Designing a minibinder for a BRCT domain-containing protein

The target is a BRCT domain-containing protein from Gammaproteobacteria: MDIRYIIYVNAKGEVKSYELEDISENDIYIQAVHDGKLKTFRQDRVLFEGEDVVSLENEIQHLLKSGHIEVQKPKVKALLEVCFTGFSKKEKDELVQLAESMQCLVRKSVTTDLDVLCYGDNAGPSKMRDARNKSVLVINKVEFISMLNTGEIPNE

The starting minibinder is: MTPEEMRRKLRELSQEIMKAADEVGREMLFYVLDRIEEIEEYFDPNNPVAYLVVYSAFKRLLREVRQ

Modelled complex:
Amino acid sequence: MDIRYIIYVNAKGEVKSYELEDISENDIYIQAVHDGKLKTFRQDRVLFEGEDVVSLENEIQHLLKSGHIEVQKPKVKALLEVCFTGFSKKEKDELVQLAESMQCLVRKSVTTDLDVLCYGDNAGPSKMRDARNKSVLVINKVEFISMLNTGEIPNE
Amino acid sequence: MTPEEMRRKLRELSQEIMKAADEVGREMLFYVLDRIEEIEEYFDPNNPVAYLVVYSAFKRLLREVRQ
């Protein structure tokens, strides 16, 4: 297993270091695993490549001293946008509370950026048709809860 | 889903996006590479919802490239 160490400037101009494994690359990009996360890098934005931790740490210290690197602040998490239709008020309130506790943003209508329409027994056809026309994932309550807990998308 | 399965699915989908973009042209390829990089910042293999956000954003990007 090849391990590679790089310093990379991202599209926002932030300079970060990466220890890469499971590398797949061509002359335009590198795709690899860093800290368990899949990452895709443009070759033309790699500032430094080292073969060991010492060379990477030396280059990082140089960049820090010159002011080219800054401490990364935590990012605001993106949210999964979901709309609920066809539920009683009590059941909808419970689903909204669950969804918001699990990094979802609850929407009142089927918008262009909606990820999921979760329907209940009383769902009307207009929202269902609108969601399908916009390529929104349309699933029932059981499928929705399972998907949030597992990452498994129904019917894929 | 295991973290490995999440990474595999995201790798397959991102490669599909990059392949589709490259067929359009080099400028589209660099556009999607920047978008993929930004979207990947939200991936957390220990959080299924974070994975779903990234997967959904990738599917949307692929649709954009193919239009």

All structures and binding outcomes here are computed predictions, untested by experiment.

Problem: Say whether mutating the starting binder's Glu37 to Trp and Tyr42 to Asp, both in helix 2, raises predicted binding.

Solution: It does, and this design becomes the reference, the best so far, on which further mutations are made. Glu37 hydrogen-bonds to target Tyr8 and Ala11 and pairs with Arg45. Trp37 gives up those bonds, keeps the packing against target Tyr8 and Asn10, and extends it to Lys39 and Phe41. Asp42 trades contact with target Lys77 for a salt bridge to Lys75. A broad ring and an acid near lysines both seem suitable, though either could explain the gain.

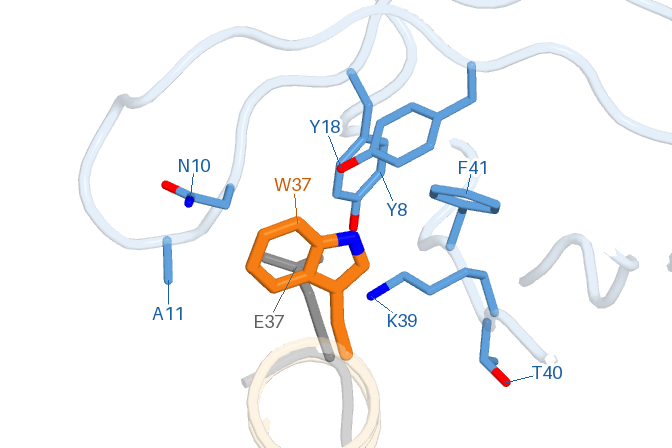
Glu37 to Trp, with the old side chain gray, the new one orange, and target residues including Tyr8 and Phe41 blue. Here and below, any dashes link polar atoms that lie close in one sampled model; the text follows the consensus of the predictions, so the two can differ.

Problem: Do Glu40 to His in helix 2 and Arg60 to Lys in helix 3 leave predicted binding better or worse than the reference?

Solution: Far worse. Lys60 preserves arginine's contacts with target Asp113 and Asp115. His40, however, shifts toward target Lys37 and Leu38 and loses glutamate's hydrogen bonds to Thr40, making it the likelier cause.

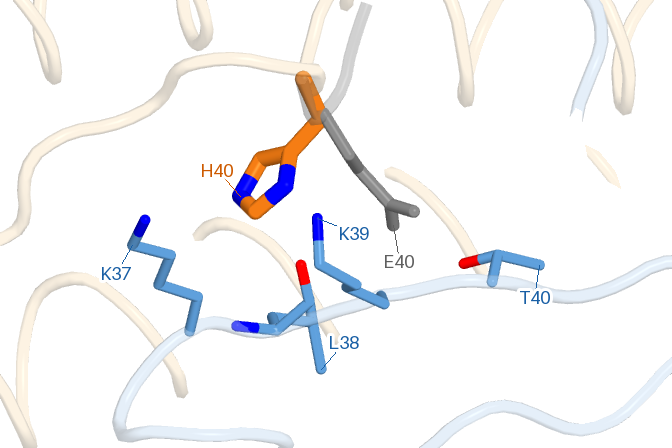
Glu40 to His, beside target Lys37, Leu38 and Thr40.

Problem: Are Arg11 to Leu and Ser14 to Asp, in helix 1, bad news for predicted binding?

Solution: Yes, it suffers greatly. Leu11 still touches target Leu38 but loses arginine's contact with Gln31 and salt bridge to Asp22. Asp14 keeps a hydrogen bond to target Gln31 and adds one to Thr40, while binder Ile36 and Glu40 stop packing against that threonine. The new bond may not repay these losses.

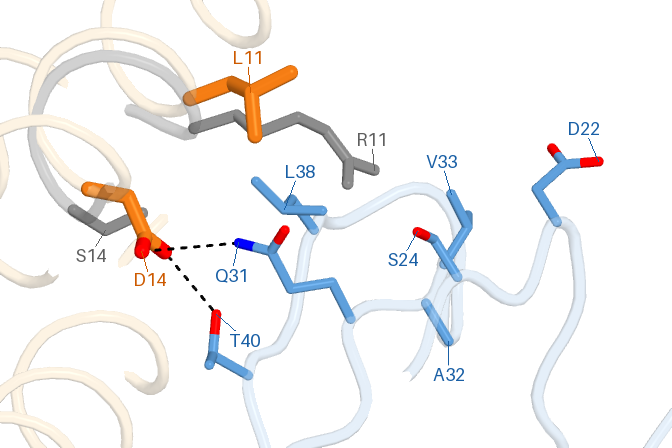
Arg11 to Leu and Ser14 to Asp, near target Asp22, Gln31 and Thr40.

Problem: Should you prioritize a design with Trp37 to Glu and Asp42 to Leu, in helix 2?

Solution: No, predicted binding falls. Glu37 recovers its polar bonds but leaves target Lys39 and Phe41. Leu42 still touches target Ala78 but has no charge to pair with Lys75. Either loss could matter.

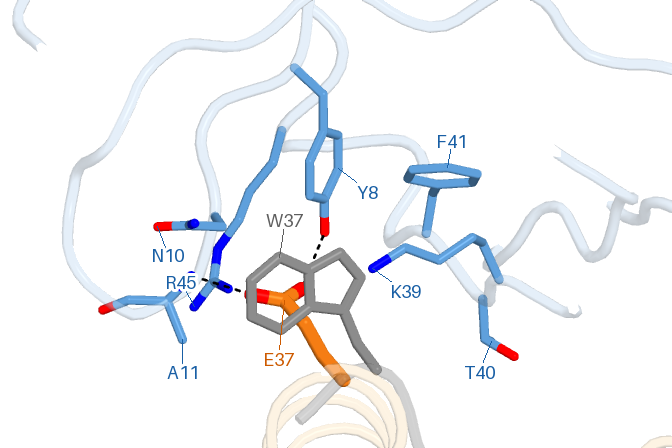
Trp37 to Glu, with target Tyr8, Phe41 and Arg45.

Problem: Do Asp22 to Ser in helix 1 and Val53 to Ile in helix 3 hurt predicted binding?

Solution: No, they help, and both enter the reference. Binder position 22 makes no lasting target contact in either form. The larger Ile53 stays against target Leu80 and exchanges Ala78 and Leu79 for Lys77. Elsewhere, binder Glu41 gains a hydrogen bond to target Tyr18. These shifts offer no clear explanation.

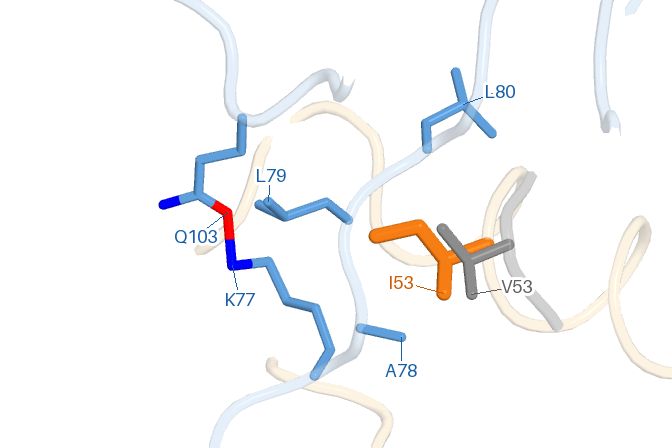
Val53 to Ile, beside target Lys77, Ala78 and Leu80.

Problem: Say whether Leu10 to Arg and Arg11 to Lys in helix 1, with Glu38 to Lys in helix 2, raise predicted binding.

Solution: They lower it sharply, leaving no reliable model of the complex. In the reference, Leu10 grazes target Leu38, Arg11 rests against Gln31 and Leu38, and Glu38 lies near target Lys12 and Lys75. Added positive charge may repel those lysines, but the new contacts are unknown.

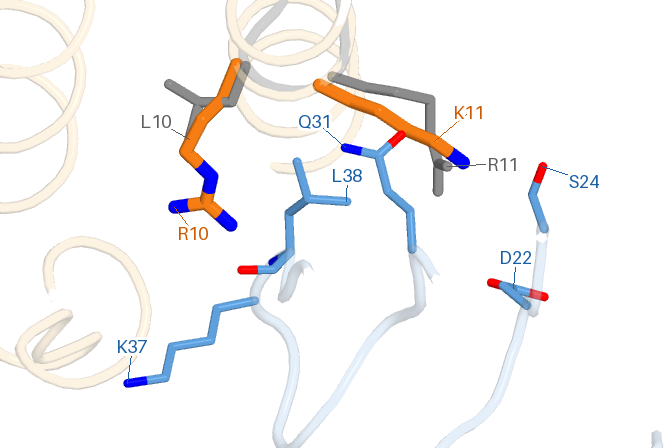
Leu10 to Arg and Arg11 to Lys, overlaid on the earlier pose near target Gln31 and Leu38.

Problem: Is predicted binding better or worse with Glu40 to Trp in helix 2, Asn47 to His in the following loop, and Leu52 to Ile in helix 3?

Solution: Much worse, and the binder cannot be placed with confidence. Asn47 only brushes target Gln103, whereas Glu40 bonds to target Thr40 and Leu52 nestles against target Met147 and Ile153. Disturbing those better-connected positions is a plausible cause.

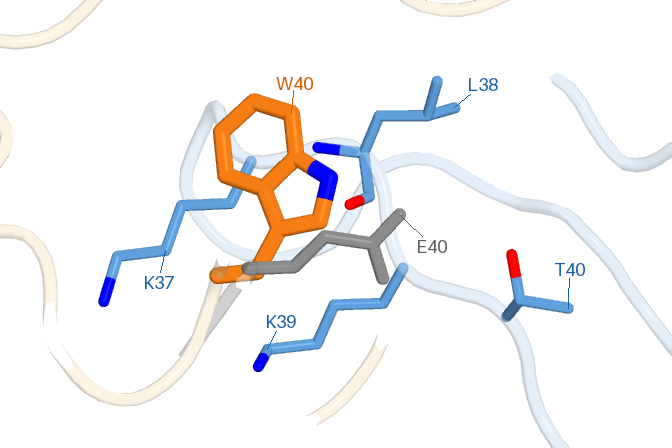
Glu40 to Trp, near target Lys39 and Thr40.

Problem: Frankly, are Met18 to Ile, Trp37 to Glu and Ile53 to Val, one in each helix, bad news?

Solution: Yes, predicted binding suffers. Ile18 keeps methionine's contact with target Tyr29, and Val53 returns to target Ala78 and Leu79. Glu37 again swaps packing on target Phe41 for polar bonds, suggesting, without proving, that this patch prefers the ring.

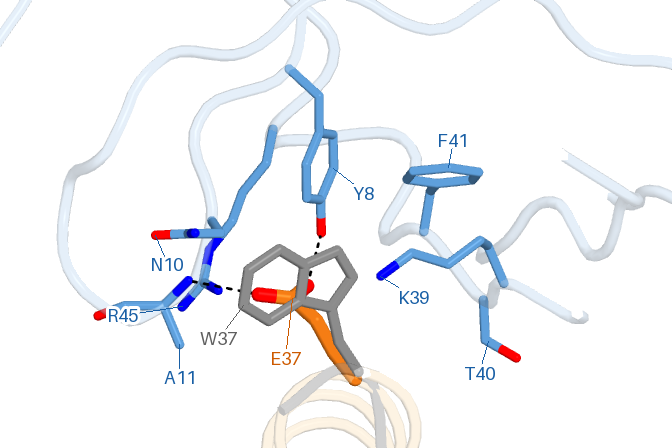
Trp37 to Glu, among target Tyr8, Asn10 and Phe41.

Problem: Should you prioritize Trp37 to Glu and Asp42 to Tyr in helix 2, with Ile53 to Val in helix 3?

Solution: No, predicted binding falls steeply. Glu37 and Val53 behave as in the previous design. Tyr42 leans on target Lys77 and Ala78, where Asp42 only skims the loop. The steeper fall hints that this lysine-rich loop favors aspartate, although the two designs also differ at binder position 18.

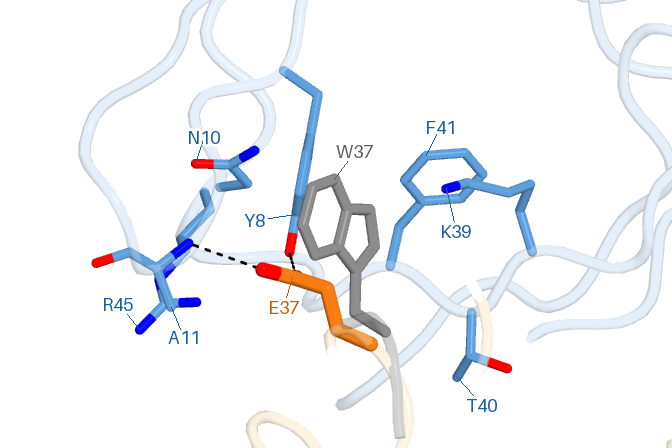
Trp37 to Glu, near target Ala11, Phe41 and Arg45.

Problem: Do Phe43 to Ala, in the loop after helix 2, and Ile53 to Glu, in helix 3, hurt predicted binding?

Solution: No, it is essentially unchanged, and the reference stays. Ala43 loses phenylalanine's contact with target Lys37, while Glu53 keeps target Leu80 but leaves Lys77. Binder Asp44 gains a salt bridge to that Lys77, which may compensate.

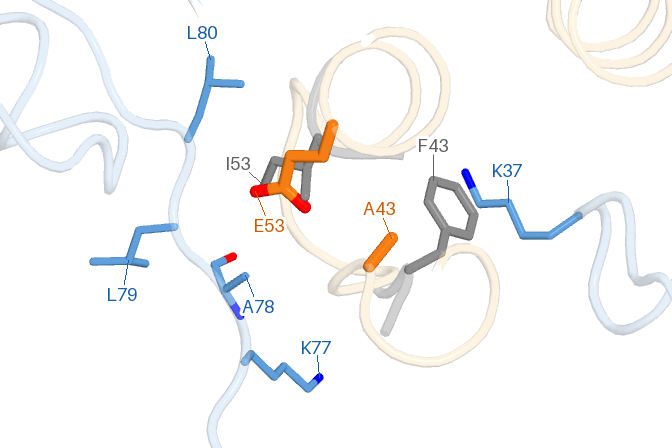
Phe43 to Ala and Ile53 to Glu, with target Lys37, Lys77 and Leu80.

Problem: Say whether Arg11 to Tyr, Leu29 to Phe and Ile53 to Val, one in each helix, raise predicted binding.

Solution: They do, and this design becomes the reference. Leu29 hardly reaches target Ile28, but Phe29 lies against both Ile28 and Tyr29. Tyr11 keeps target Gln31 and releases Leu38, while Val53 regains target Ala78 and Leu79. The larger ring at binder position 29 plausibly covers more nonpolar surface, though its share is not isolated.

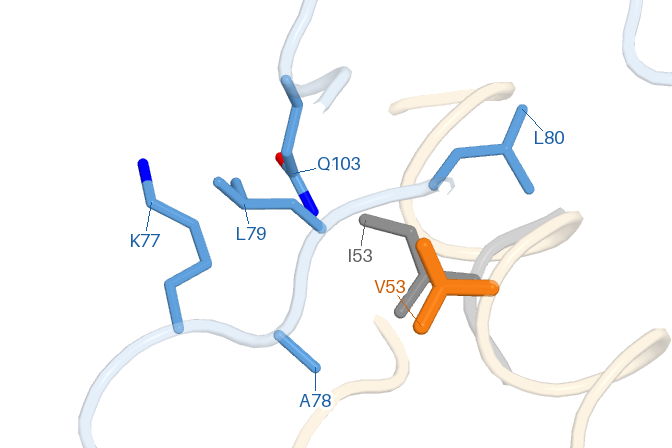
Ile53 to Val, beside target Ala78, Leu79 and Leu80.

Problem: Do Tyr11 to His in helix 1, with Leu33 to Asn and Asp42 to Glu in helix 2, leave predicted binding better or worse?

Solution: Far worse. His11 moves from target Gln31 to Leu38. Asn33 gains a hydrogen bond to the backbone of target Thr40 but abandons Tyr29. Glu42 loses aspartate's salt bridge to target Lys75 and hydrogen bond to Ala78. Lost hydrophobic packing and an overlong acid may both contribute.

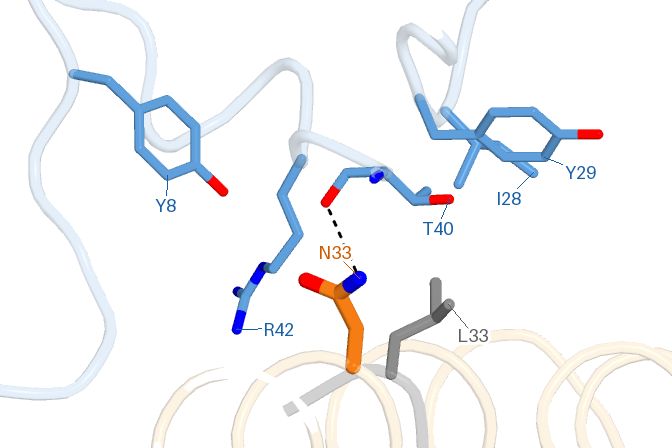
Leu33 to Asn, near target Tyr29, Thr40 and Arg42.

Problem: Are Phe29 to Leu and Leu33 to Met, in helix 2, bad news for predicted binding?

Solution: Yes, it drops heavily. Leu29 loses target Tyr29 and scarcely meets Ile28. Met33 retains target Tyr29 and Arg42 and adds Ile28, but binder Phe30 loses its own contact with Ile28. Both replacements are hydrophobic, so shape seems to matter here too.

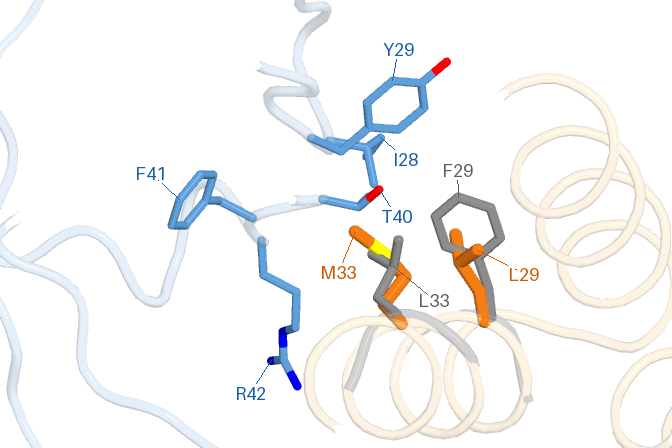
Phe29 to Leu and Leu33 to Met, with target Ile28, Tyr29 and Arg42.

Problem: Should you prioritize Glu40 to Ala in helix 2, Phe43 to His in the loop, and Leu52 to Tyr in helix 3?

Solution: No, predicted binding falls greatly, and no trustworthy arrangement emerges. Alanine cannot reproduce glutamate's side-chain hydrogen bonding to target Thr40. Tyrosine may crowd leucine's site among target Leu80, Met147, Leu148 and Ile153, and His43 may alter the contact with target Lys37.

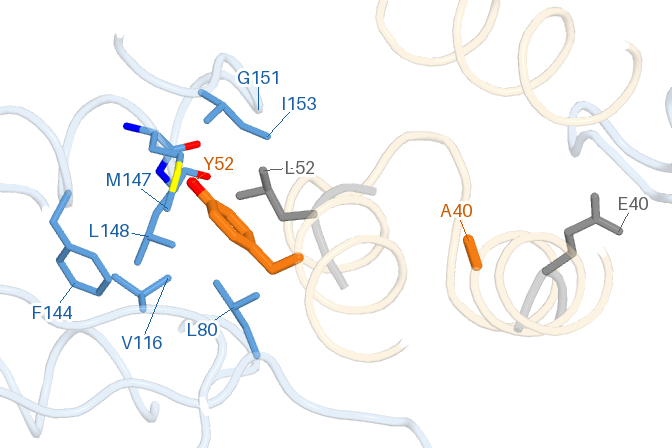
Leu52 to Tyr and Glu40 to Ala, overlaid on the earlier pose with target Leu80, Met147 and Ile153.

Problem: Do Met18 to Leu, Phe30 to Asn and Ser56 to Asn, one in each helix, hurt predicted binding?

Solution: Yes, badly. Leu18 maintains contact with target Tyr29. Asn30 keeps target Arg42 but loses Ile28, and Asn56 touches target Asp115 without serine's hydrogen bond. Either the missing ring or the missing bond could be responsible.

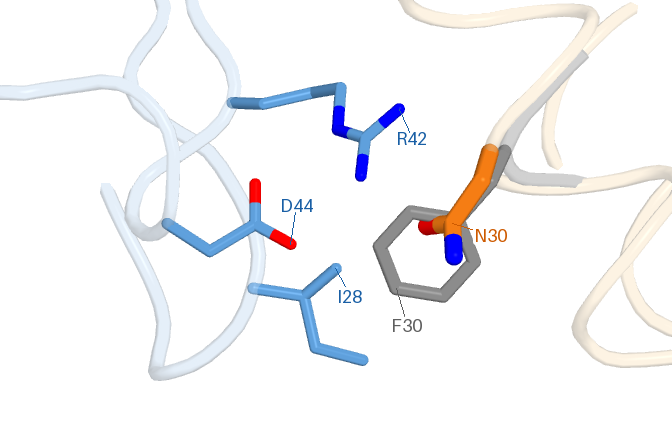
Phe30 to Asn, beside target Ile28 and Arg42.

Problem: Say whether Leu10 to Gln, Glu41 to Arg and Ser56 to Asn, one in each helix, raise predicted binding.

Solution: They lower it severely, and the binder's placement is uncertain. Glu41 pairs with target Lys39 and hydrogen-bonds to Gln72, so arginine probably introduces repulsion. Asn56 again risks the bond to target Asp115. Leu10 has little target contact, though a polar replacement might disturb the binder's fold.

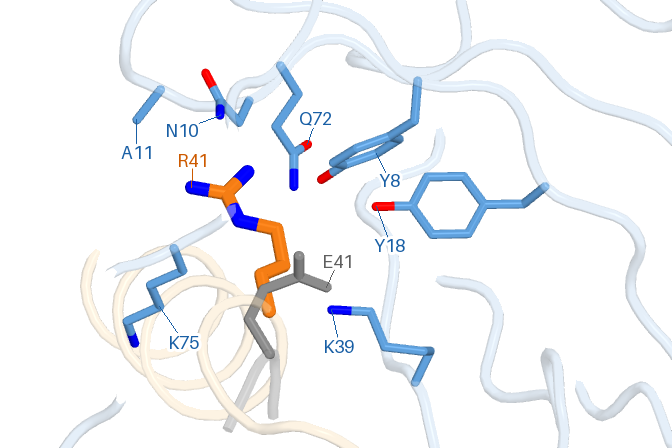
Glu41 to Arg, overlaid on the earlier pose near target Lys39 and Gln72.

The best design carries Arg11 to Tyr, Asp22 to Ser, Leu29 to Phe, Glu37 to Trp and Tyr42 to Asp, and is predicted to bind far better than the start: MTPEEMRRKLYELSQEIMKAASEVGREMFFYVLDRIWEIEEDFDPNNPVAYLVVYSAFKRLLREVRQ

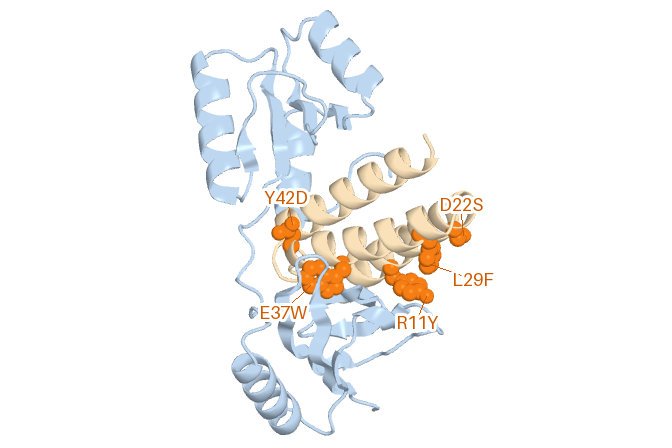
The final complex, with the target pale blue, the binder pale orange, and side chains changed from the start as orange spheres.

Because mutations come in groups, preferences at single positions remain inferences. The predictions favor a helix 2 with large nonpolar side chains: Phe29, Phe30 and Leu33 over the target's Ile28 and Tyr29 patch, and Trp37 against target Tyr8 and Phe41. They also favor well-placed acids, with Glu40 at target Thr40, Glu41 at target Lys39, and the short Asp42 at target Lys75. In helix 3, they favor keeping Leu52 in the hydrophobic site around target Met147 and the small Ser56 beside target Asp115. Binder positions 43 and 53 appear more forgiving. The predictions argue against polar residues at binder positions 30 and 33, replacing Glu40 or Leu52, and positive charges facing the target's lysines.